# Side-chain preferences of a nanobody against a Pediococcus DUF2187 protein

The target was a DUF2187 domain-containing protein from Pediococcus.

Target sequence: MVNTFQADRIVKCYKSNDLSKPFVGKISDVIDNDAIVDILDYDPSDRYAVYKVNYTVRVKICDIVPLEVKRHTQ

Starting nanobody, numbered sequentially rather than by an antibody scheme: EVKLVESGGGLVQPGGSLRLSCAASGFTLSSYHVGWYRQTPGKQRDLVADILILGTTDYGDSVKGRFTISRDNTKNTVYLQMNSLKPEDTAVYYCAAFKPGSPESNYWGQGTQVTVSS

Predicted starting complex, target first:
């Protein structure tokens, strides 16, 4: 059975203990009901919080959704 | 060998322009958040601009509208276009790259001097 939340999946994270705004990241690990997420994009208001956690946070899987990130130049 | 190399600094008159380059060797910048910071003697380094892995940019308040950060992953390089330069922009400018989850892989360049003077 394919796990929806697995390593390398791009996700949007709506809630965390570390950042005040939603952010986008890539799952680096899944531990029980949590994901370790490498932050790829964040709201500038969270800049210092993101630096403090060295661009990586642990979040609950119930607070993330899968996201396909598209970056296109037209 | 892993390094970041800044270039493009120099002496310019007020109102002039410079373009700084930050080229990476030994690693791929596309996996890094990249920023430009500046420092004057006796002060802490201040954020000038950064560009995130997914392309979102942010700027220090004093440079908004005058400076533009950009990333060219095909050249493994990040640029800072500095327009309408003021004497207050005089500083050493540093490029830095931060990889999420890998603090041992965070890199800083040696800096390039920018001097804005008549």
């Amino acid at each position: 059975m394919v796990n929806t939340f697995q390593a390398d999946r791009i996700v949007k994270c709506y809630k965390s203990n570390d950042l005040s705004k939603p952010f986008v990241g890539k799952i680096s690990d899944v531990i029980d009901n949590d994901a370790i997420v490498d932050i790829l994009d964040y709201d500038p208001s969270d800049r210092y919080a993101v630096y403090k956690v060295n661009y990586t946070v642990r979040v609950k899987i119930c607070d993330i959704v899968p996201l396909e990130v598209k970056r296109h130049t037209q | 060998e892993v390094k970041l190399v800044e270039s493009g600094g120099g002496l310019v008159q007020p109102g002039g322009s410079l373009r700084l380059s930050c080229a990476a060797s030994g690693f791929t910048l596309s996996s890094y958040h990249v920023g430009w910071y500046r420092q004057t003697p006796g002060k802490q380094r201040d954020l000038v601009a950064d560009i995130l892995i997914l392309g979102t940019t942010d700027y220090g308040d004093s440079v908004k509208g005058r400076f533009t950060i950009s990333r060219d992953n095909t050249k493994n390089t990040v640029y800072l276009q500095m327009n309408s330069l003021k004497p207050e922009d005089t500083a050493v400018y540093y490029c830095a790259a931060f990889k999420p989850g890998s603090p041992e892989s965070n890199y800083w360049g040696q800096g390039t001097q920018v001097t804005v003077s008549s």

All structures and binding effects described here were computed, and would need confirming by experiment.

## CDR2 and the neighbouring loops

The first variant carried L52D, at a CDR2 leucine that lay against target D41 and Y42. This swap was predicted to worsen binding greatly, and the starting design remained the baseline. No reliable complex was obtained, probably because aspartate removed a nonpolar contact and set a negative charge beside target D41.

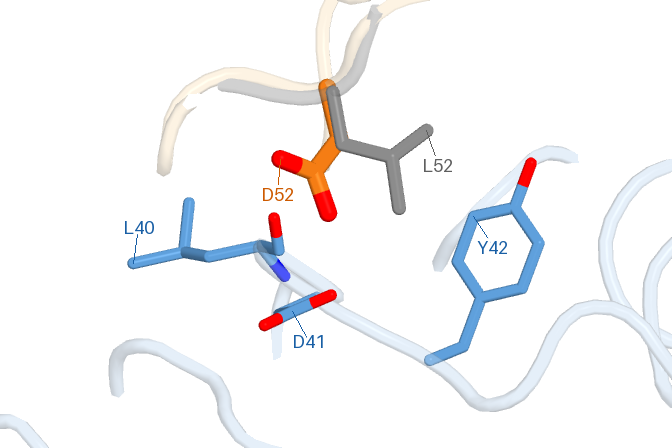
L52D overlaid on the baseline pose near target L40, D41 and Y42, with the old side chain gray, the new one orange and target residues blue. Only one of the repeated predictions is pictured each time, with dashes for its possible hydrogen bonds; the discussion ignores those that don't recur across predictions.

The next variant combined H33R, G55Q and P103L. Binder H33, in CDR1, hydrogen-bonded to the backbone of target I39 and touched target L40 and Y55. Binder G55 had no steady partner, while P103 met target N54. Judged against the baseline, the swaps conferred greatly diminished predicted binding. The binder could not be placed with confidence, and no single swap could be blamed.

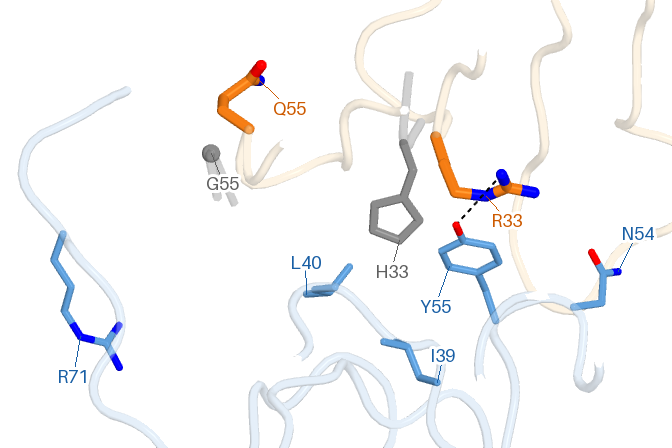
H33R and G55Q with target I39, L40, N54 and Y55.

L54N replaced a CDR2 leucine that rested on target V24, L40 and D41. Against the target, it made for a far worse binder in the prediction. No dependable pose emerged, and a polar amide presumably suited the aliphatic surface of target V24 and L40 poorly.

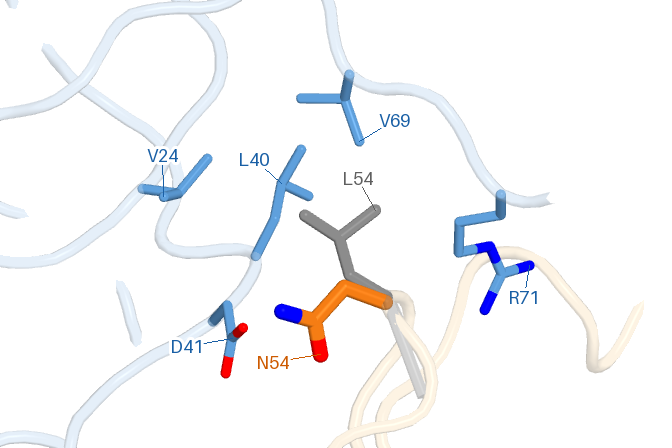
L54N overlaid on the baseline pose near target V24, L40 and D41.

D50F changed a CDR2 aspartate that only grazed target Y42 and R47. With this swap, the binder was expected to bind more tightly, and the variant became the baseline. The new ring lay against target Y55, suggesting that a larger, uncharged side chain reached aromatic surface that aspartate had left unused.

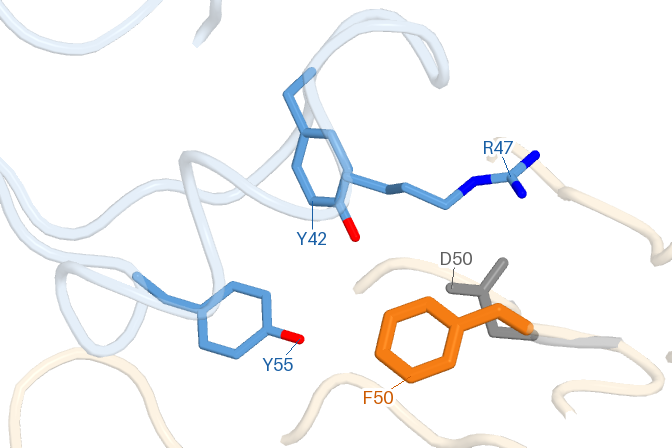
D50F with target Y42, R47 and Y55.

L52R, L54V and F98L came together. Binder L52 touched target D41 and Y42, and F98 in CDR3 touched target Y51 and Y55. Binder L54, besides its packing, now shared a backbone hydrogen bond with target L40. In this variant, the modelled hold on the target was much weaker. No trustworthy pose was available, although the smaller side chains at 54 and 98 may have covered less nonpolar surface.

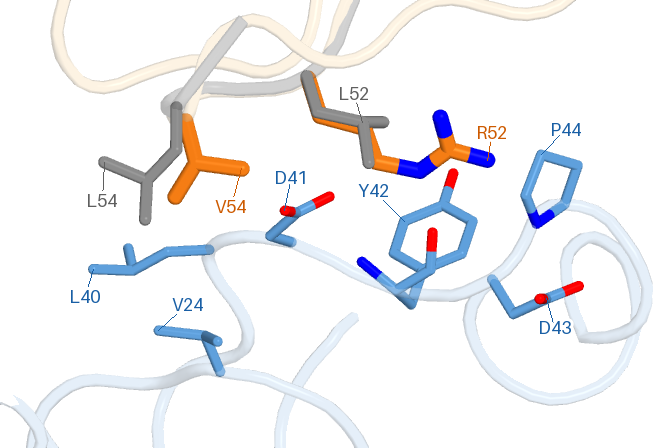
L52R and L54V overlaid on the baseline pose near target V24, L40, D41 and Y42.

## Contacts around target Y55

Another variant combined S30F, H33Y and the reversion F50D. Binder S30 had no steady contact, whereas H33 and F50 both touched target Y55. One would have expected this variant to bind far more weakly than the baseline.

Binder Y33 hydrogen-bonded to the backbone of target I39 and L40 and touched target Y42 and Y55, while binder I53 gained a backbone bond to target L40. Binder D50 merely brushed target Y42 and Y51. Losing the F50 ring probably contributed, and the added hydrogen bonds did not rescue the design.

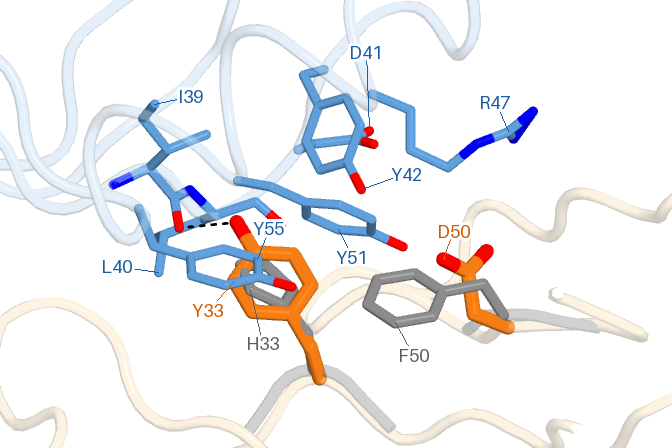
H33Y and F50D with target I39, L40, Y42, Y51 and Y55.

L52V was next joined by P100N and G101R in CDR3. Binder L52 lay on target D41 and Y42, and P100 on target D38 and Y55, while the G101 backbone hydrogen-bonded to target N54 and T56. Taken together, these swaps were predicted to worsen binding sharply. The complex was left uncertain, but replacing a rigid proline and a flexible glycine could have altered the loop shape behind those bonds.

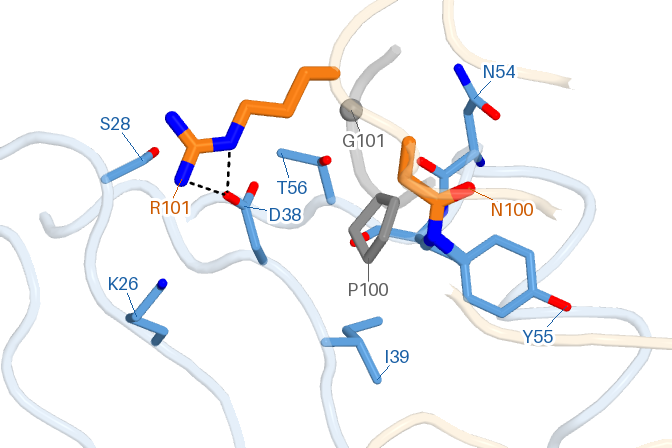
P100N and G101R with target D38, N54, Y55 and T56.

H33I alone replaced the histidine that bonded to target I39 and touched target L40 and Y55. Relative to the baseline, it conferred much poorer computed binding. No credible pose resulted. Isoleucine has no side-chain hydrogen-bonding group, so nonpolar bulk was apparently no substitute for a flat, polar ring.

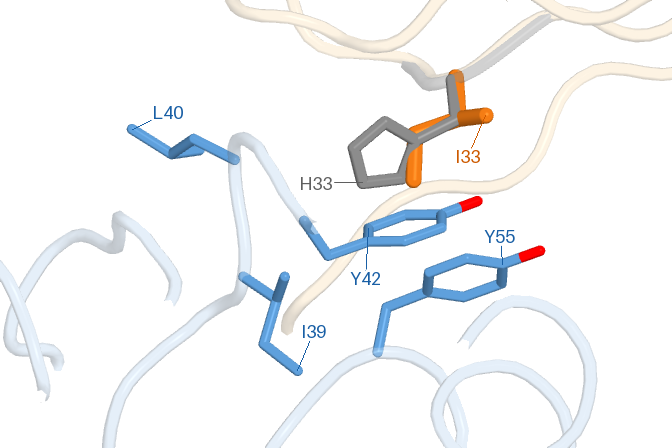
H33I overlaid on the baseline pose near target I39, L40 and Y55.

## CDR2 along target L40 to R47

D58V changed a CDR2 aspartate that touched target P44 and formed a salt bridge with target R47. It made for a far worse predicted binder. The binder found no reliable position, most likely because valine could not pair with the arginine's positive charge.

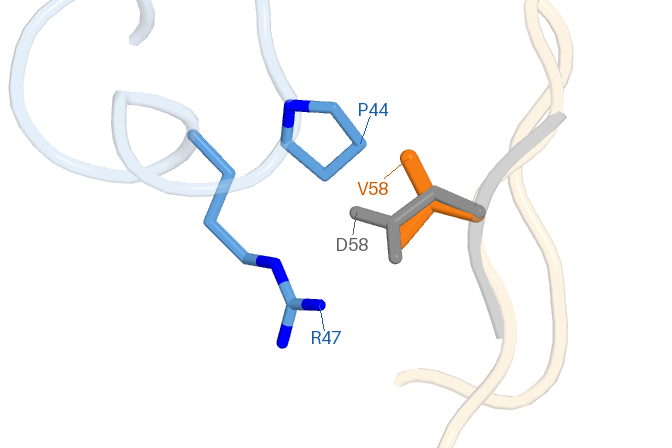
D58V overlaid on the baseline pose near target P44 and R47.

F50L, L54K and P103Q altered residues that met target Y55, the patch around target V24 and L40, and target N54, respectively. With these swaps, the binder was expected to bind much less tightly. Its placement was uncertain. Lysine at 54 may have suited the nonpolar patch as poorly as asparagine had, though its effect was not isolated.

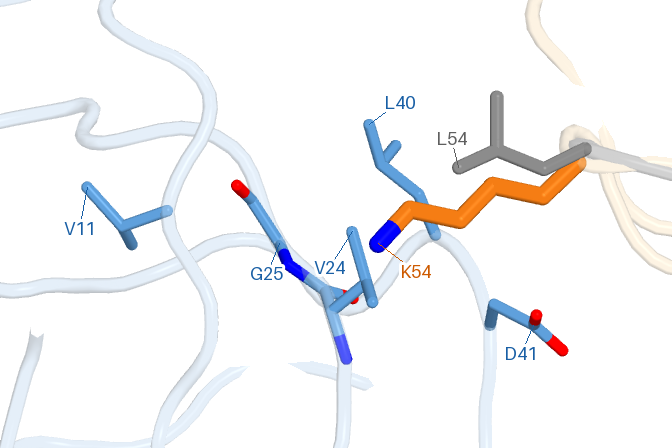
L54K overlaid on the baseline pose near target V24, L40 and D41.

The following variant carried L52V, T56R and K99L. Binder L52 touched target D41 and Y42, binder T56 hydrogen-bonded to target D41, and K99 scarcely reached target N54. Here the predicted hold on the target was stronger, and all three swaps entered the baseline.

Binder R56 formed a salt bridge with target D41, hydrogen-bonded to the backbone of target Y42 and lay against target P44, which binder D58 no longer touched. V52 and L99 kept their predecessors' contacts. The new charge pair was the likeliest explanation, although it was not tested alone. The tolerance of valine here also pointed to the CDR3 swaps as the cause of the earlier L52V variant's decline.

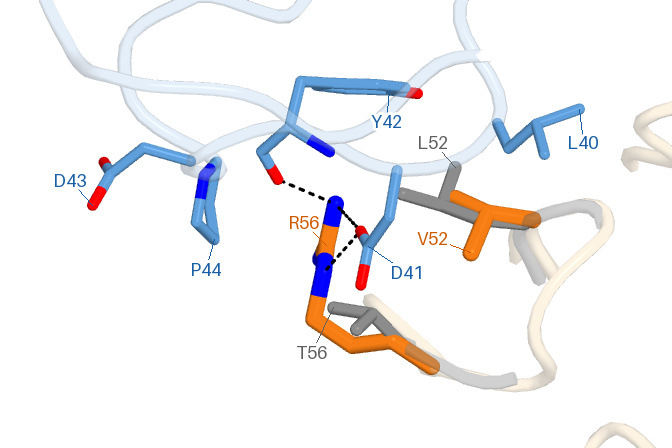
L52V and T56R with target D41, Y42 and P44.

V52M then replaced the new valine, which sat against target D41 and Y42. One would have expected this variant to bind more tightly than the baseline, and it was carried forward. Methionine kept the same partners, while binder F50 gained contact with target Y42 and binder D58 regained target P44. A longer, flexible, uncharged side chain may have let this face of the binder settle more snugly.

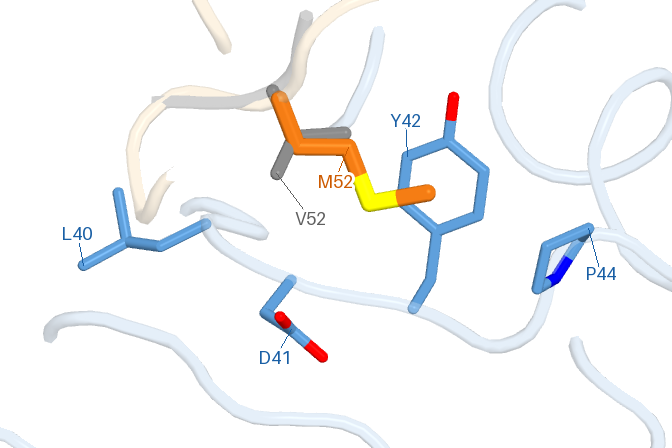
V52M with target L40, D41, Y42 and P44.

R56F exchanged the arginine that lay along target D41 and P44 and paired with the aspartate's charge. This swap was predicted to worsen binding severely. No convincing complex was found, which suggested that bulk alone could not replace the salt bridge.

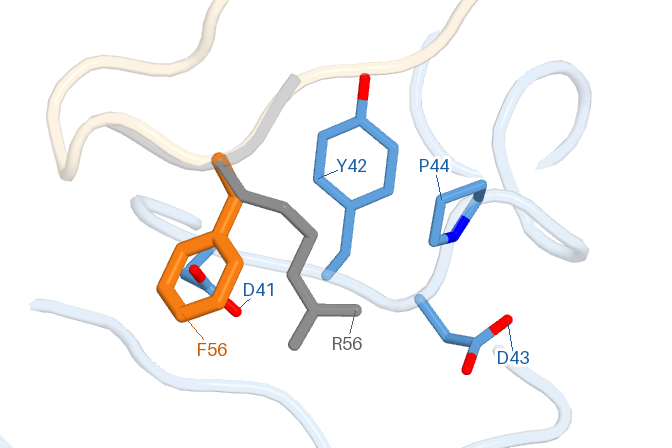
R56F overlaid on the baseline pose near target D41, Y42 and P44.

## Binder position 56 and the surrounding loops

H33F, R56T and N106H were introduced together. Binder H33 bonded to the backbone of target I39, R56 paired with target D41, and N106 had no steady partner. Judged against the baseline, the set conferred greatly reduced predicted binding.

Binder F33 still touched target L40 and Y55 but lacked the hydrogen bond. Binder T56 hydrogen-bonded to target D41 in place of the salt bridge, and H106 made no lasting contact. Elsewhere, binder L54 lost its packing and backbone bond with target L40, and F98 lost target Y51. Changing two polar anchors may thus have loosened their neighbours too.

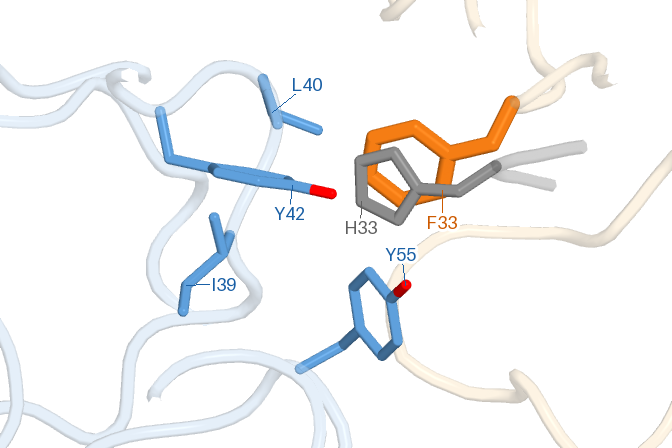
H33F with target I39, L40, Y42 and Y55.

H33Y was then combined with the reversions M52L and R56T. The outgoing residues supplied, respectively, the bond to target I39, packing against target D41 and Y42, and the salt bridge to target D41. The combination made for a much worse binder in the model. It gave no reliable pose, and undoing two swaps from favourable variants plausibly accounted for part of the loss.

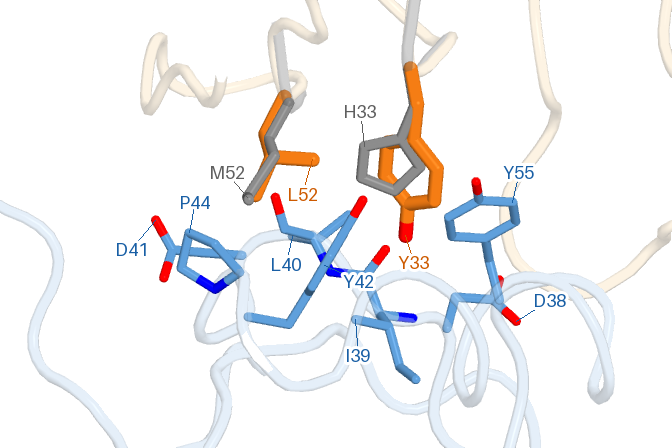
H33Y and M52L overlaid on the baseline pose near target I39, L40, D41, Y42 and Y55.

L54S, R56H and P100K changed the leucine on target V24 and L40, the arginine paired with target D41, and the proline on target D38 and Y55. With these swaps, the binder was expected to bind far less tightly. No contacts could be assigned with confidence. Serine offers little nonpolar surface and histidine is mostly uncharged at neutral pH, so any attraction between the lysine and target D38 was probably outweighed.

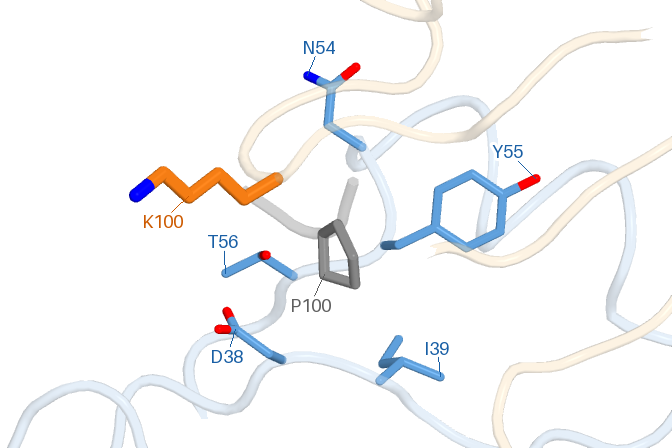
P100K overlaid on the baseline pose near target D38, N54 and Y55.

## The interface as a whole

The best design was the V52M variant, which differed from the start by D50F, L52M, T56R and K99L. It was predicted to bind far better than the starting nanobody, and its interface was modelled with confidence.

Its sequence was: EVKLVESGGGLVQPGGSLRLSCAASGFTLSSYHVGWYRQTPGKQRDLVAFIMILGRTDYGDSVKGRFTISRDNTKNTVYLQMNSLKPEDTAVYYCAAFLPGSPESNYWGQGTQVTVSS

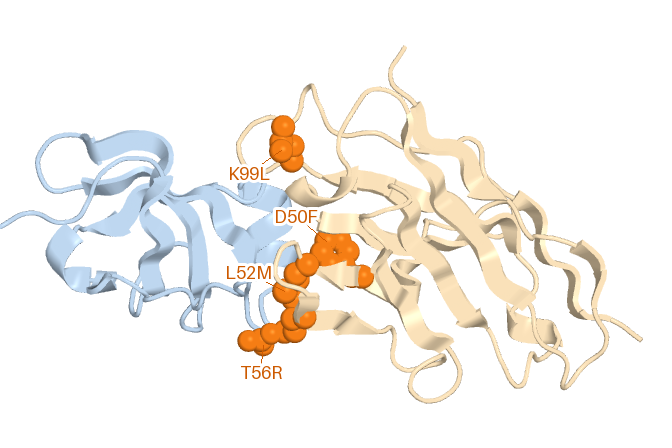
The whole final complex, with the target pale blue, the binder pale orange and side chains that differ from the start as orange spheres.

The predictions favoured a CDR2 that combined nonpolar packing with complementary charges. This meant phenylalanine at binder position 50 against target Y42 and Y55, methionine at 52 against target D41 and Y42, and leucine at 54 over target V24 and L40. Alongside these, arginine at 56 paired with target D41, and aspartate at 58 with target R47.

Outside CDR2, the predictions favoured histidine at binder position 33, bonded to the backbone of target I39. Binder F98, P100, G101 and P103 covered the region around target N54 and Y55, although the case for keeping them rested on combined swaps. Binder L99 had no demonstrated role of its own.

The changes most clearly disfavoured were an acid at binder position 52, a small polar residue at 54, an aliphatic residue at 33, and a hydrophobic replacement for either of the binder's salt-bridging side chains.